User: The target is the response regulator PleD from Pseudomonadota: MPAISDQDILGSRLLIIDDEAANIGLLETLLADEGFEQVLSTTDPSRCEALVSAFQPDLILLDLWMPEVDGFEVLARLDQHQQGYLPVIVLTADASRRTRHRALALGARDLLTKPLDALDVMLRIWNQLETVQLFRRLQRHVDGLDSPGAGLRGRL

The starting minibinder is: NPDDTFLGRIYNSRVNPPKGNSPEDKIRRAMLPVIAALNILSYLITKTKKEVHEMKEEGADPKDIEKLERKVEELREIRVVLLAILIALRGML

This is the structural model for those sequences.
């Protein structure tokens, strides 16, 4: 089957959760500059589960520290809510090993420390989305094998 | 062409910023320090907000808390201006 194209990646749906609107604005600007067109954002983390259900993101960017809400609780809820492979990249100002281990234990697929390097952010987003696309291709292939007529359908 | 991949293009744009004199090259070079400053401000704001939160939990002097809260607002005001500049620069492309 064909390799994962740039258009497959750039067509991905990204959800940004950050209580600071200007942080969202920066990320949205950088993502748009790279060609991502399906970006949804919220400054209200209480909406995260509803937005995941309605928007069906392929990747989530989550700012870990928000003064009114425990970002680790948000991360844990996202991990419990998800159906299938949905990577969460955590953004944090706290580089401590404790914070890293806790975020990873709660299901984060990657953690980036502030100040962010725009190149590093985009490379990590791209890598995670490539993994999402590969996972989906594998899952579709496995589902085709589980059908009672898989041999005939798979050969057509 | 090995540089035509998305990852190759992102890497090259950051390692080898535009050197020409086209309007687009000048705009993209101007965007880089604005992006860097915005990322530094995001970090400083987060760190200062964490410090305010900790001082409130410890029952620190209200005058000291108010001083740091004012600093957060000053940093936010600078960030809003820089973000508007970034958006305007990109809009010229």
């Amino acid at each position: 089957m064909p390799a994962i194209s740039d258009q497959d990646i750039l067509g991905s749906r990204l959800l940004i959760i950050d209580d600071e609107a200007a942080n969202i604005g920066l990320l949205e600007t950088l993502l748009a500059d790279e060609g991502f067109e399906q970006v949804l954002s919220t400054t209200d983390p209480s909406r995260c589960e509803a937005l995941v259900s309605a928007f069906q993101p392929d990747l989530i960017l989550l700012d870990l520290w928000m003064p009114e809400v425990d970002g680790f609780e948000v991360l844990a809820r996202l991990d419990q809510h998800q159906q299938g492979y949905l990577p969460v990249i955590v953004l944090t100002a706290d580089a401590s090993r404790r914070t890293r281990h806790r975020a990873l234990a709660l299901g984060a697929r990657d953690l980036l420390t502030k100040p962010l390097d725009a190149l590093d952010v985009m490379l990590r987003i791209w890598n995670q989305l490539e993994t999402v696309q590969l996972f989906r291709r594998l899952q579709r292939h496995v589902d085709g094998l589980d059908s009672p007529g898989a041999g005939l359908r798979g050969r057509l | 062409n090995p540089d035509d991949t998305f990852l190759g293009r992102i890497y090259n744009s950051r390692v080898n910023p535009p050197k020409g004199n086209s309007p687009e090259d000048k705009i993209r070079r101007a965007m880089l320090p604005v992006i860097a400053a915005l990322n530094i401000l995001s970090y400083l704001i987060t760190k200062t907000k964490k410090e305010v939160h900790e001082m409130k939990e410890e029952g620190a002097d209200p005058k000291d808390i108010e001083k740091l809260e004012r600093k957060v607002e000053e940093l936010r005001e600078i960030r809003v201006v820089l973000l508007a500049i970034l958006i305007a620069l990109r809009g010229m492309l």

Advisor: All structures and effects described here come from a prediction model rather than measurement, so real binding may differ.

User: Binder L7, in helix 1, rests against target L123 and W126. What does L7->V do?

Advisor: Predicted binding is essentially unchanged, so the starting design remains the template. Valine reaches the same two residues, which suggests that a smaller hydrophobic side chain is enough here.

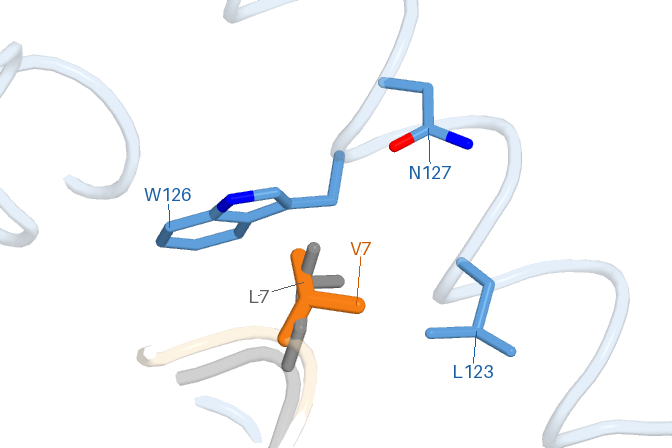
L7->V near target L123, W126 and N127, with the old side chain in gray, the new one in orange and target residues in blue. In every panel, a dashed line is a polar contact in that particular model; the text goes by what most predictions agree on, which may be fewer bonds.

User: Its neighbor F6 touches target L10, E34 and W126. How about F6->W?

Advisor: This mutant underperforms in silico and is set aside. It has no reliably predicted placement on the target, so contacts cannot explain the loss. The larger indole ring may be hard to fit beside target W126.

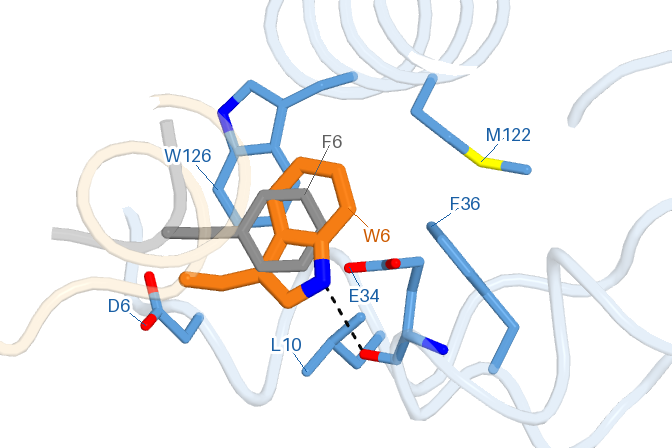
F6->W with target L10, E34 and W126 among the surrounding residues.

User: Binder R14, also in helix 1, lies against target L119. What happens with R14->Y?

Advisor: Predicted affinity rises, and this mutant becomes the template. Y14 keeps the contact with target L119 and adds A118. An aromatic ring probably suits this nonpolar patch better than a charged arginine does.

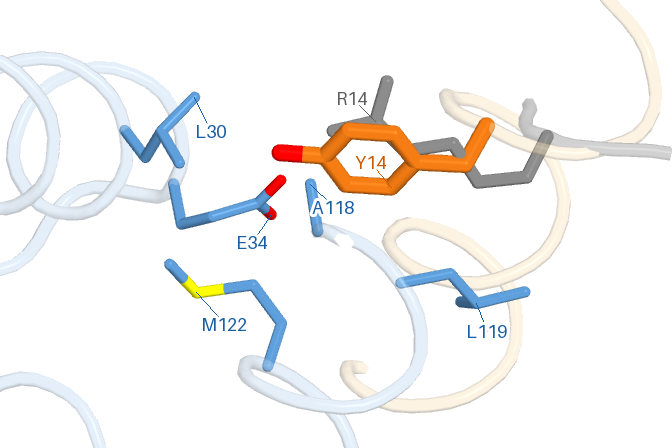
R14->Y beside target A118, L119 and M122.

User: In binder helix 2, S42 hydrogen-bonds to target N23 and K114, while K49 forms salt bridges with target D19 and E20 and leans on W65 and P67. What about S42->H/K49->F?

Advisor: Predicted binding is about level, and the template stays. The binder sits differently, though: H42 hydrogen-bonds to target D110 and Q128, and F49 meets target L123. The tie therefore does not show that the original site tolerates either mutation.

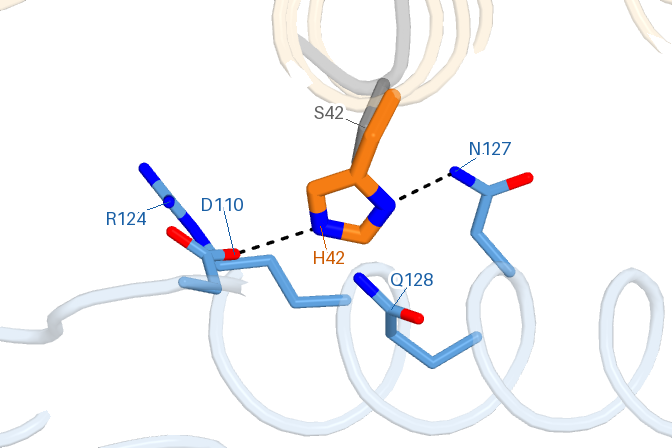
S42->H near target D110, R124, N127 and Q128, with the old binder overlaid on the new pose.

User: And K49->R alone, keeping the positive charge that pairs with target D19 and E20?

Advisor: The mutant is predicted to bind more weakly, so K49 stays. The binder shifts, and R49 pairs with target E130 instead. Charge alone seems insufficient to hold the original arrangement, where lysine's slimmer tip may fit better.

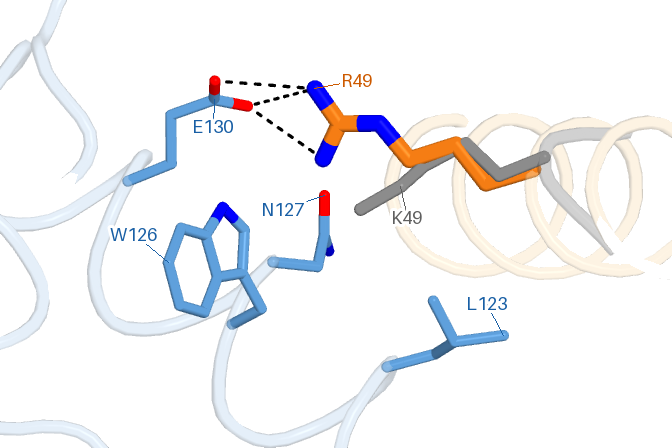
K49->R near target L123, W126, N127 and E130, with the old binder superposed on the new pose.

User: Binder Y14 covers target A118 and L119, and I45 in helix 2 only grazes target E20. How does Y14->L/I45->Y fare?

Advisor: Predicted binding is weaker, and neither mutation is kept. In an altered pose, L14 has no lasting partner, while Y45 touches target N127 and hydrogen-bonds to E130. Losing the ring at position 14 may contribute, but so may the added bulk at 45.

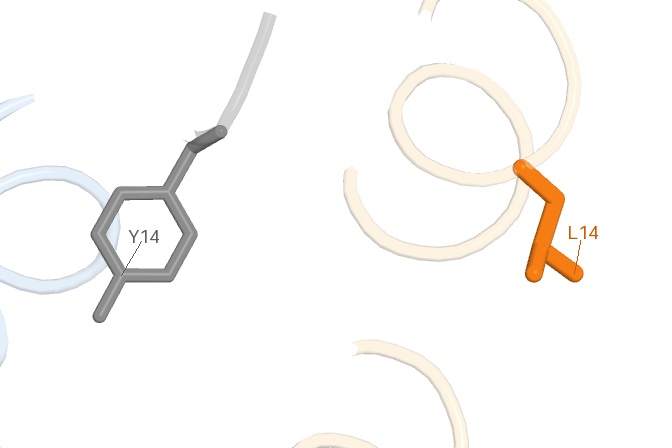
Y14->L with the old binder overlaid on the new pose and no target residue near enough to draw.

User: Binder L86, in helix 3, sits against target T29. What comes of L86->A?

Advisor: Predicted affinity falls sharply, so the template keeps L86. Alanine makes no consistent contact, and the binder docks differently. Leucine's reach may help seat helix 3 against the target helix carrying T29.

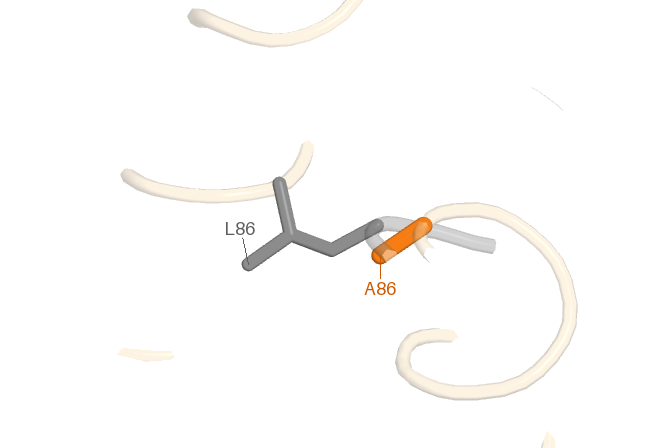
L86->A with the old binder aligned to the new pose and no target residue within drawing range.

User: What about Y14->R/L93->V? Y14 lies on target A118 and L119, and the binder's terminal L93 just brushes target D33.

Advisor: It underperforms badly in silico and is dropped. R14 touches target L119 and forms a salt bridge with E34 but misses A118, and V93 has no stable contact. This agrees with the earlier preference for tyrosine at 14, although V93 may share responsibility.

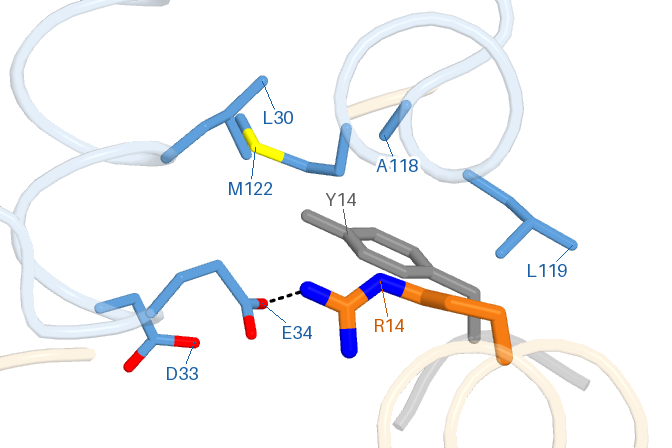
Y14->R near target E34, A118 and L119.

User: Binder K50, in helix 2, rests on target W65, and L86 on target T29. What does K50->R/L86->F give?

Advisor: There is little change in predicted affinity, and the template stands. The binder relocates, with R50 pairing with target D117 and touching L119 and L123, and F86 meeting target F135. That says little about how either would serve at the original site.

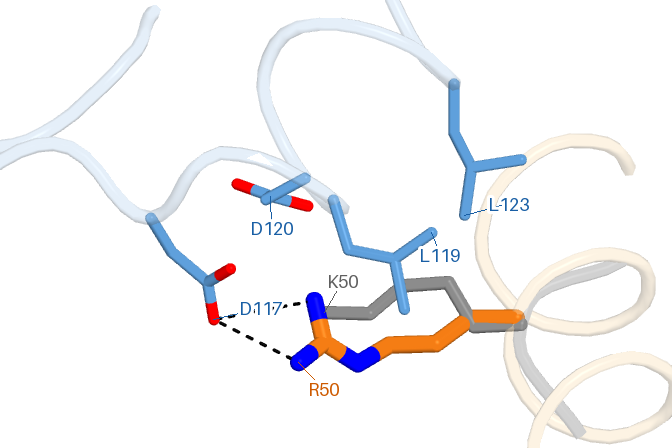
K50->R near target D117, L119 and L123, with the old binder overlaid on the new pose.

User: In the template, I10 of helix 1 contacts target E34. How about I10->M?

Advisor: This mutant is predicted to bind more tightly and becomes the template, carrying M10 and Y14. M10 touches target M122 as well as E34, although a backbone hydrogen bond between binder F6 and target D6 is lost. The longer, unbranched side chain probably settles more easily onto the nonpolar surface.

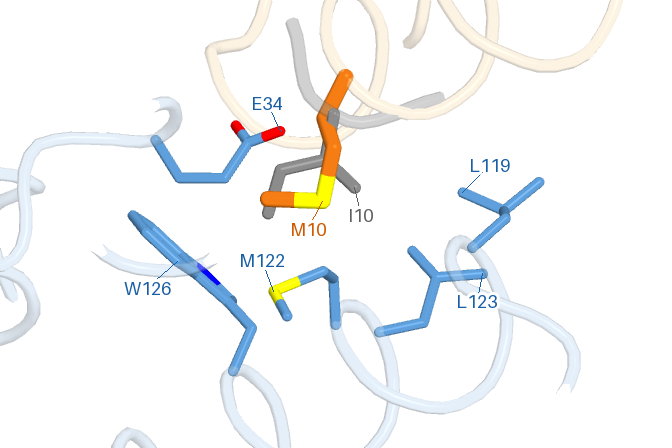
I10->M among target E34, L119, M122, L123 and W126.

User: Binder K49 still pairs with target D19 and E20 and touches W65 and P67. What does K49->R do on this template?

Advisor: Predicted binding is much weaker, and lysine is retained. Once again the pose changes and R49 finds target E130, reinforcing the idea that arginine fits poorly at the original acidic pair.

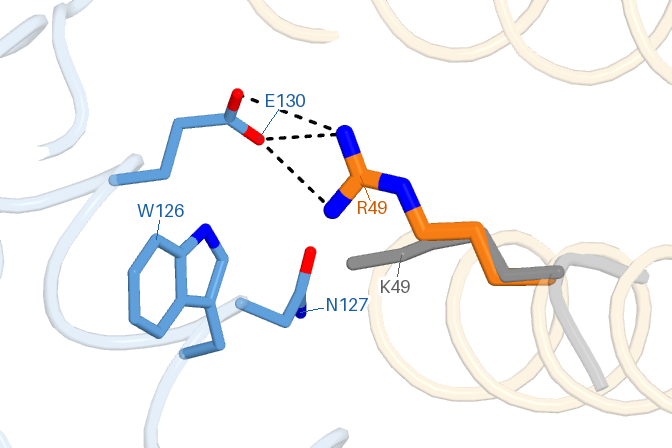
K49->R near target W126, N127 and E130, with the old binder superposed on the new pose.

User: And K50->M, replacing the neighboring lysine that lies on target W65?

Advisor: Predicted affinity falls steeply, so K50 stays. No dependable pose emerges, leaving the cause uncertain. Methionine keeps a long chain but lacks the positive charge, which may matter near the ring of target W65 and the acidic D94.

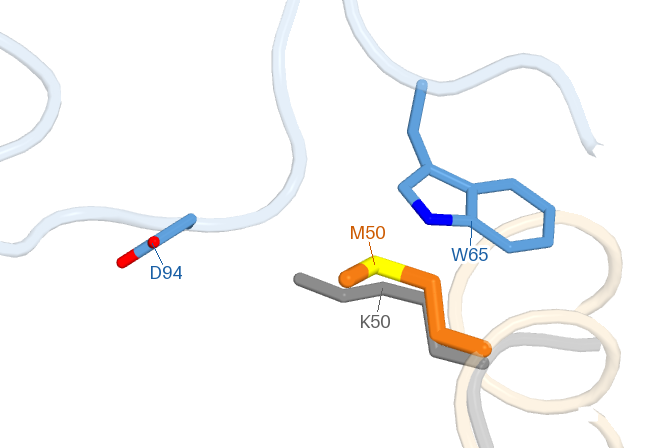
K50->M near target W65 and D94, with the mutant placed on the earlier design's pose.

User: In helix 1, F6 now touches target D6, L10 and W126, while S13 has no regular partner. What happens with F6->M/S13->K?

Advisor: It outperforms the template in silico by a wide margin and replaces it. M6 lies against target D6, E34 and W126, K13 forms salt bridges with target D33 and E34, and binder M10 gains contacts with target L123 and W126. Both charge pairing and more adaptable packing are plausible causes, and neither mutation can be credited alone.

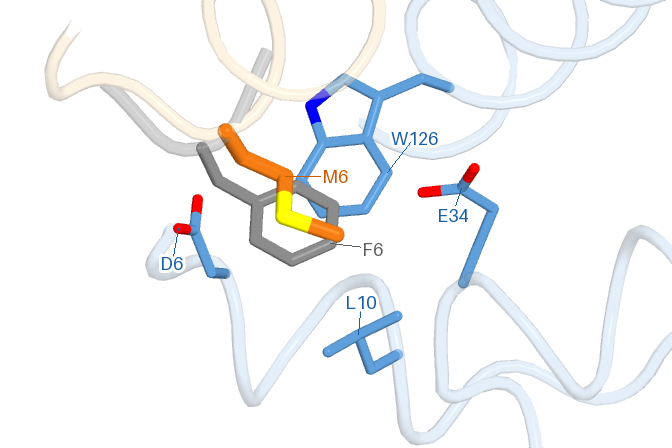
F6->M beside target D6, L10, E34 and W126.

User: With M6 against target D6, E34 and W126, and K50 against target W65, what does M6->W/K50->V do?

Advisor: The mutant is predicted to bind more weakly and is not carried forward. Both new side chains keep their predecessors' partners. Binder M10 trades target W126 for L119, and binder K47 gains target A93. Tryptophan may disturb helix 1 packing, and valine removes a charge. Both readings fit the earlier single mutants, but the effects cannot be separated here.

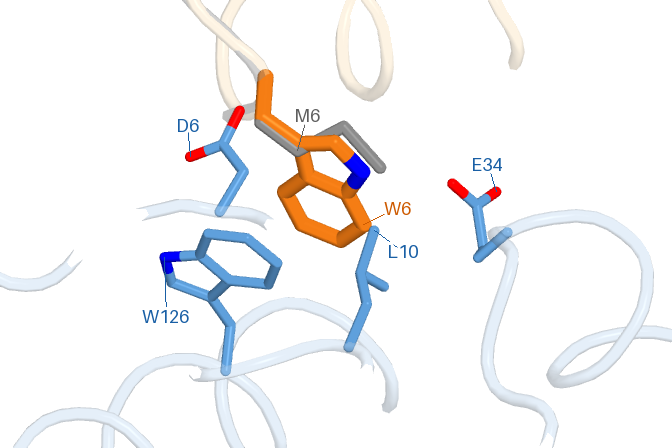
M6->W beside target D6, L10, E34 and W126.

User: Binder Y43, in helix 2, nestles against target A93, K114 and P115. What about Y43->F?

Advisor: Predicted binding holds steady, and the template keeps Y43. Phenylalanine touches the same residues, suggesting that the ring matters more than the hydroxyl.

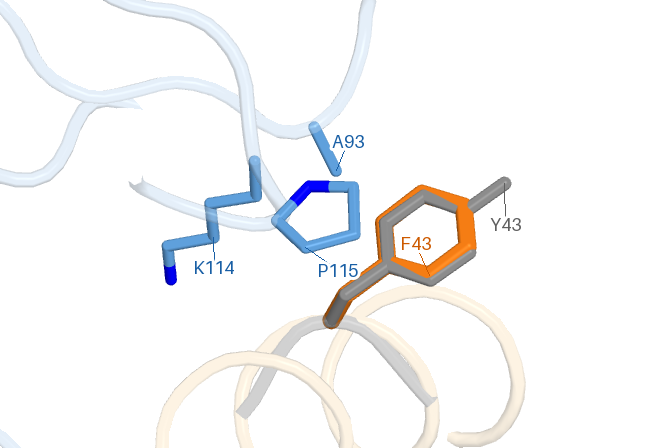
Y43->F against target A93, K114 and P115.

User: Which design is best overall?

Advisor: The template carrying F6->M/I10->M/S13->K/R14->Y, which is predicted to bind far more tightly than the start and has a confidently modelled interface: NPDDTMLGRMYNKYVNPPKGNSPEDKIRRAMLPVIAALNILSYLITKTKKEVHEMKEEGADPKDIEKLERKVEELREIRVVLLAILIALRGML

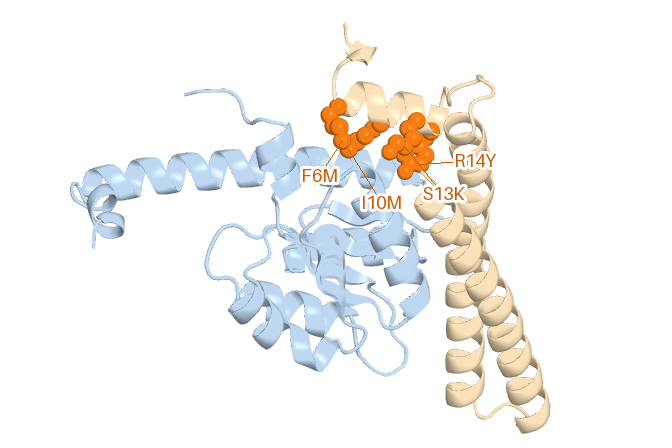
The whole final complex, with the target in pale blue, the binder in pale orange and side chains that differ from the start as orange spheres.

User: What does this target want from a binder?

Advisor: On binder helix 1, the predictions favor flexible hydrophobic side chains facing target M122, L123 and W126, tyrosine at 14 over target A118 and L119, and a positive charge near target D33 and E34. M10 and Y14 each help as single mutations, while M6 and K13 are supported only as a pair. Position 7 accepts leucine or valine.

On helix 2, they favor an aromatic ring at 43, lysine at 49 for target D19 and E20, and lysine at 50 beside target W65. On helix 3, they favor leucine at 86 against target T29. Binder I35, L38 and L83 add nonpolar contacts, and R9, R28, R76, R79 and R90 add salt bridges, though no mutant probes them.

The predictions argue against tryptophan at 6, arginine at 49, alanine at 86, giving up Y14 and removing the charge at 50. They also call for caution with ties in which the binder moves, since similar predicted affinity can hide a different interface.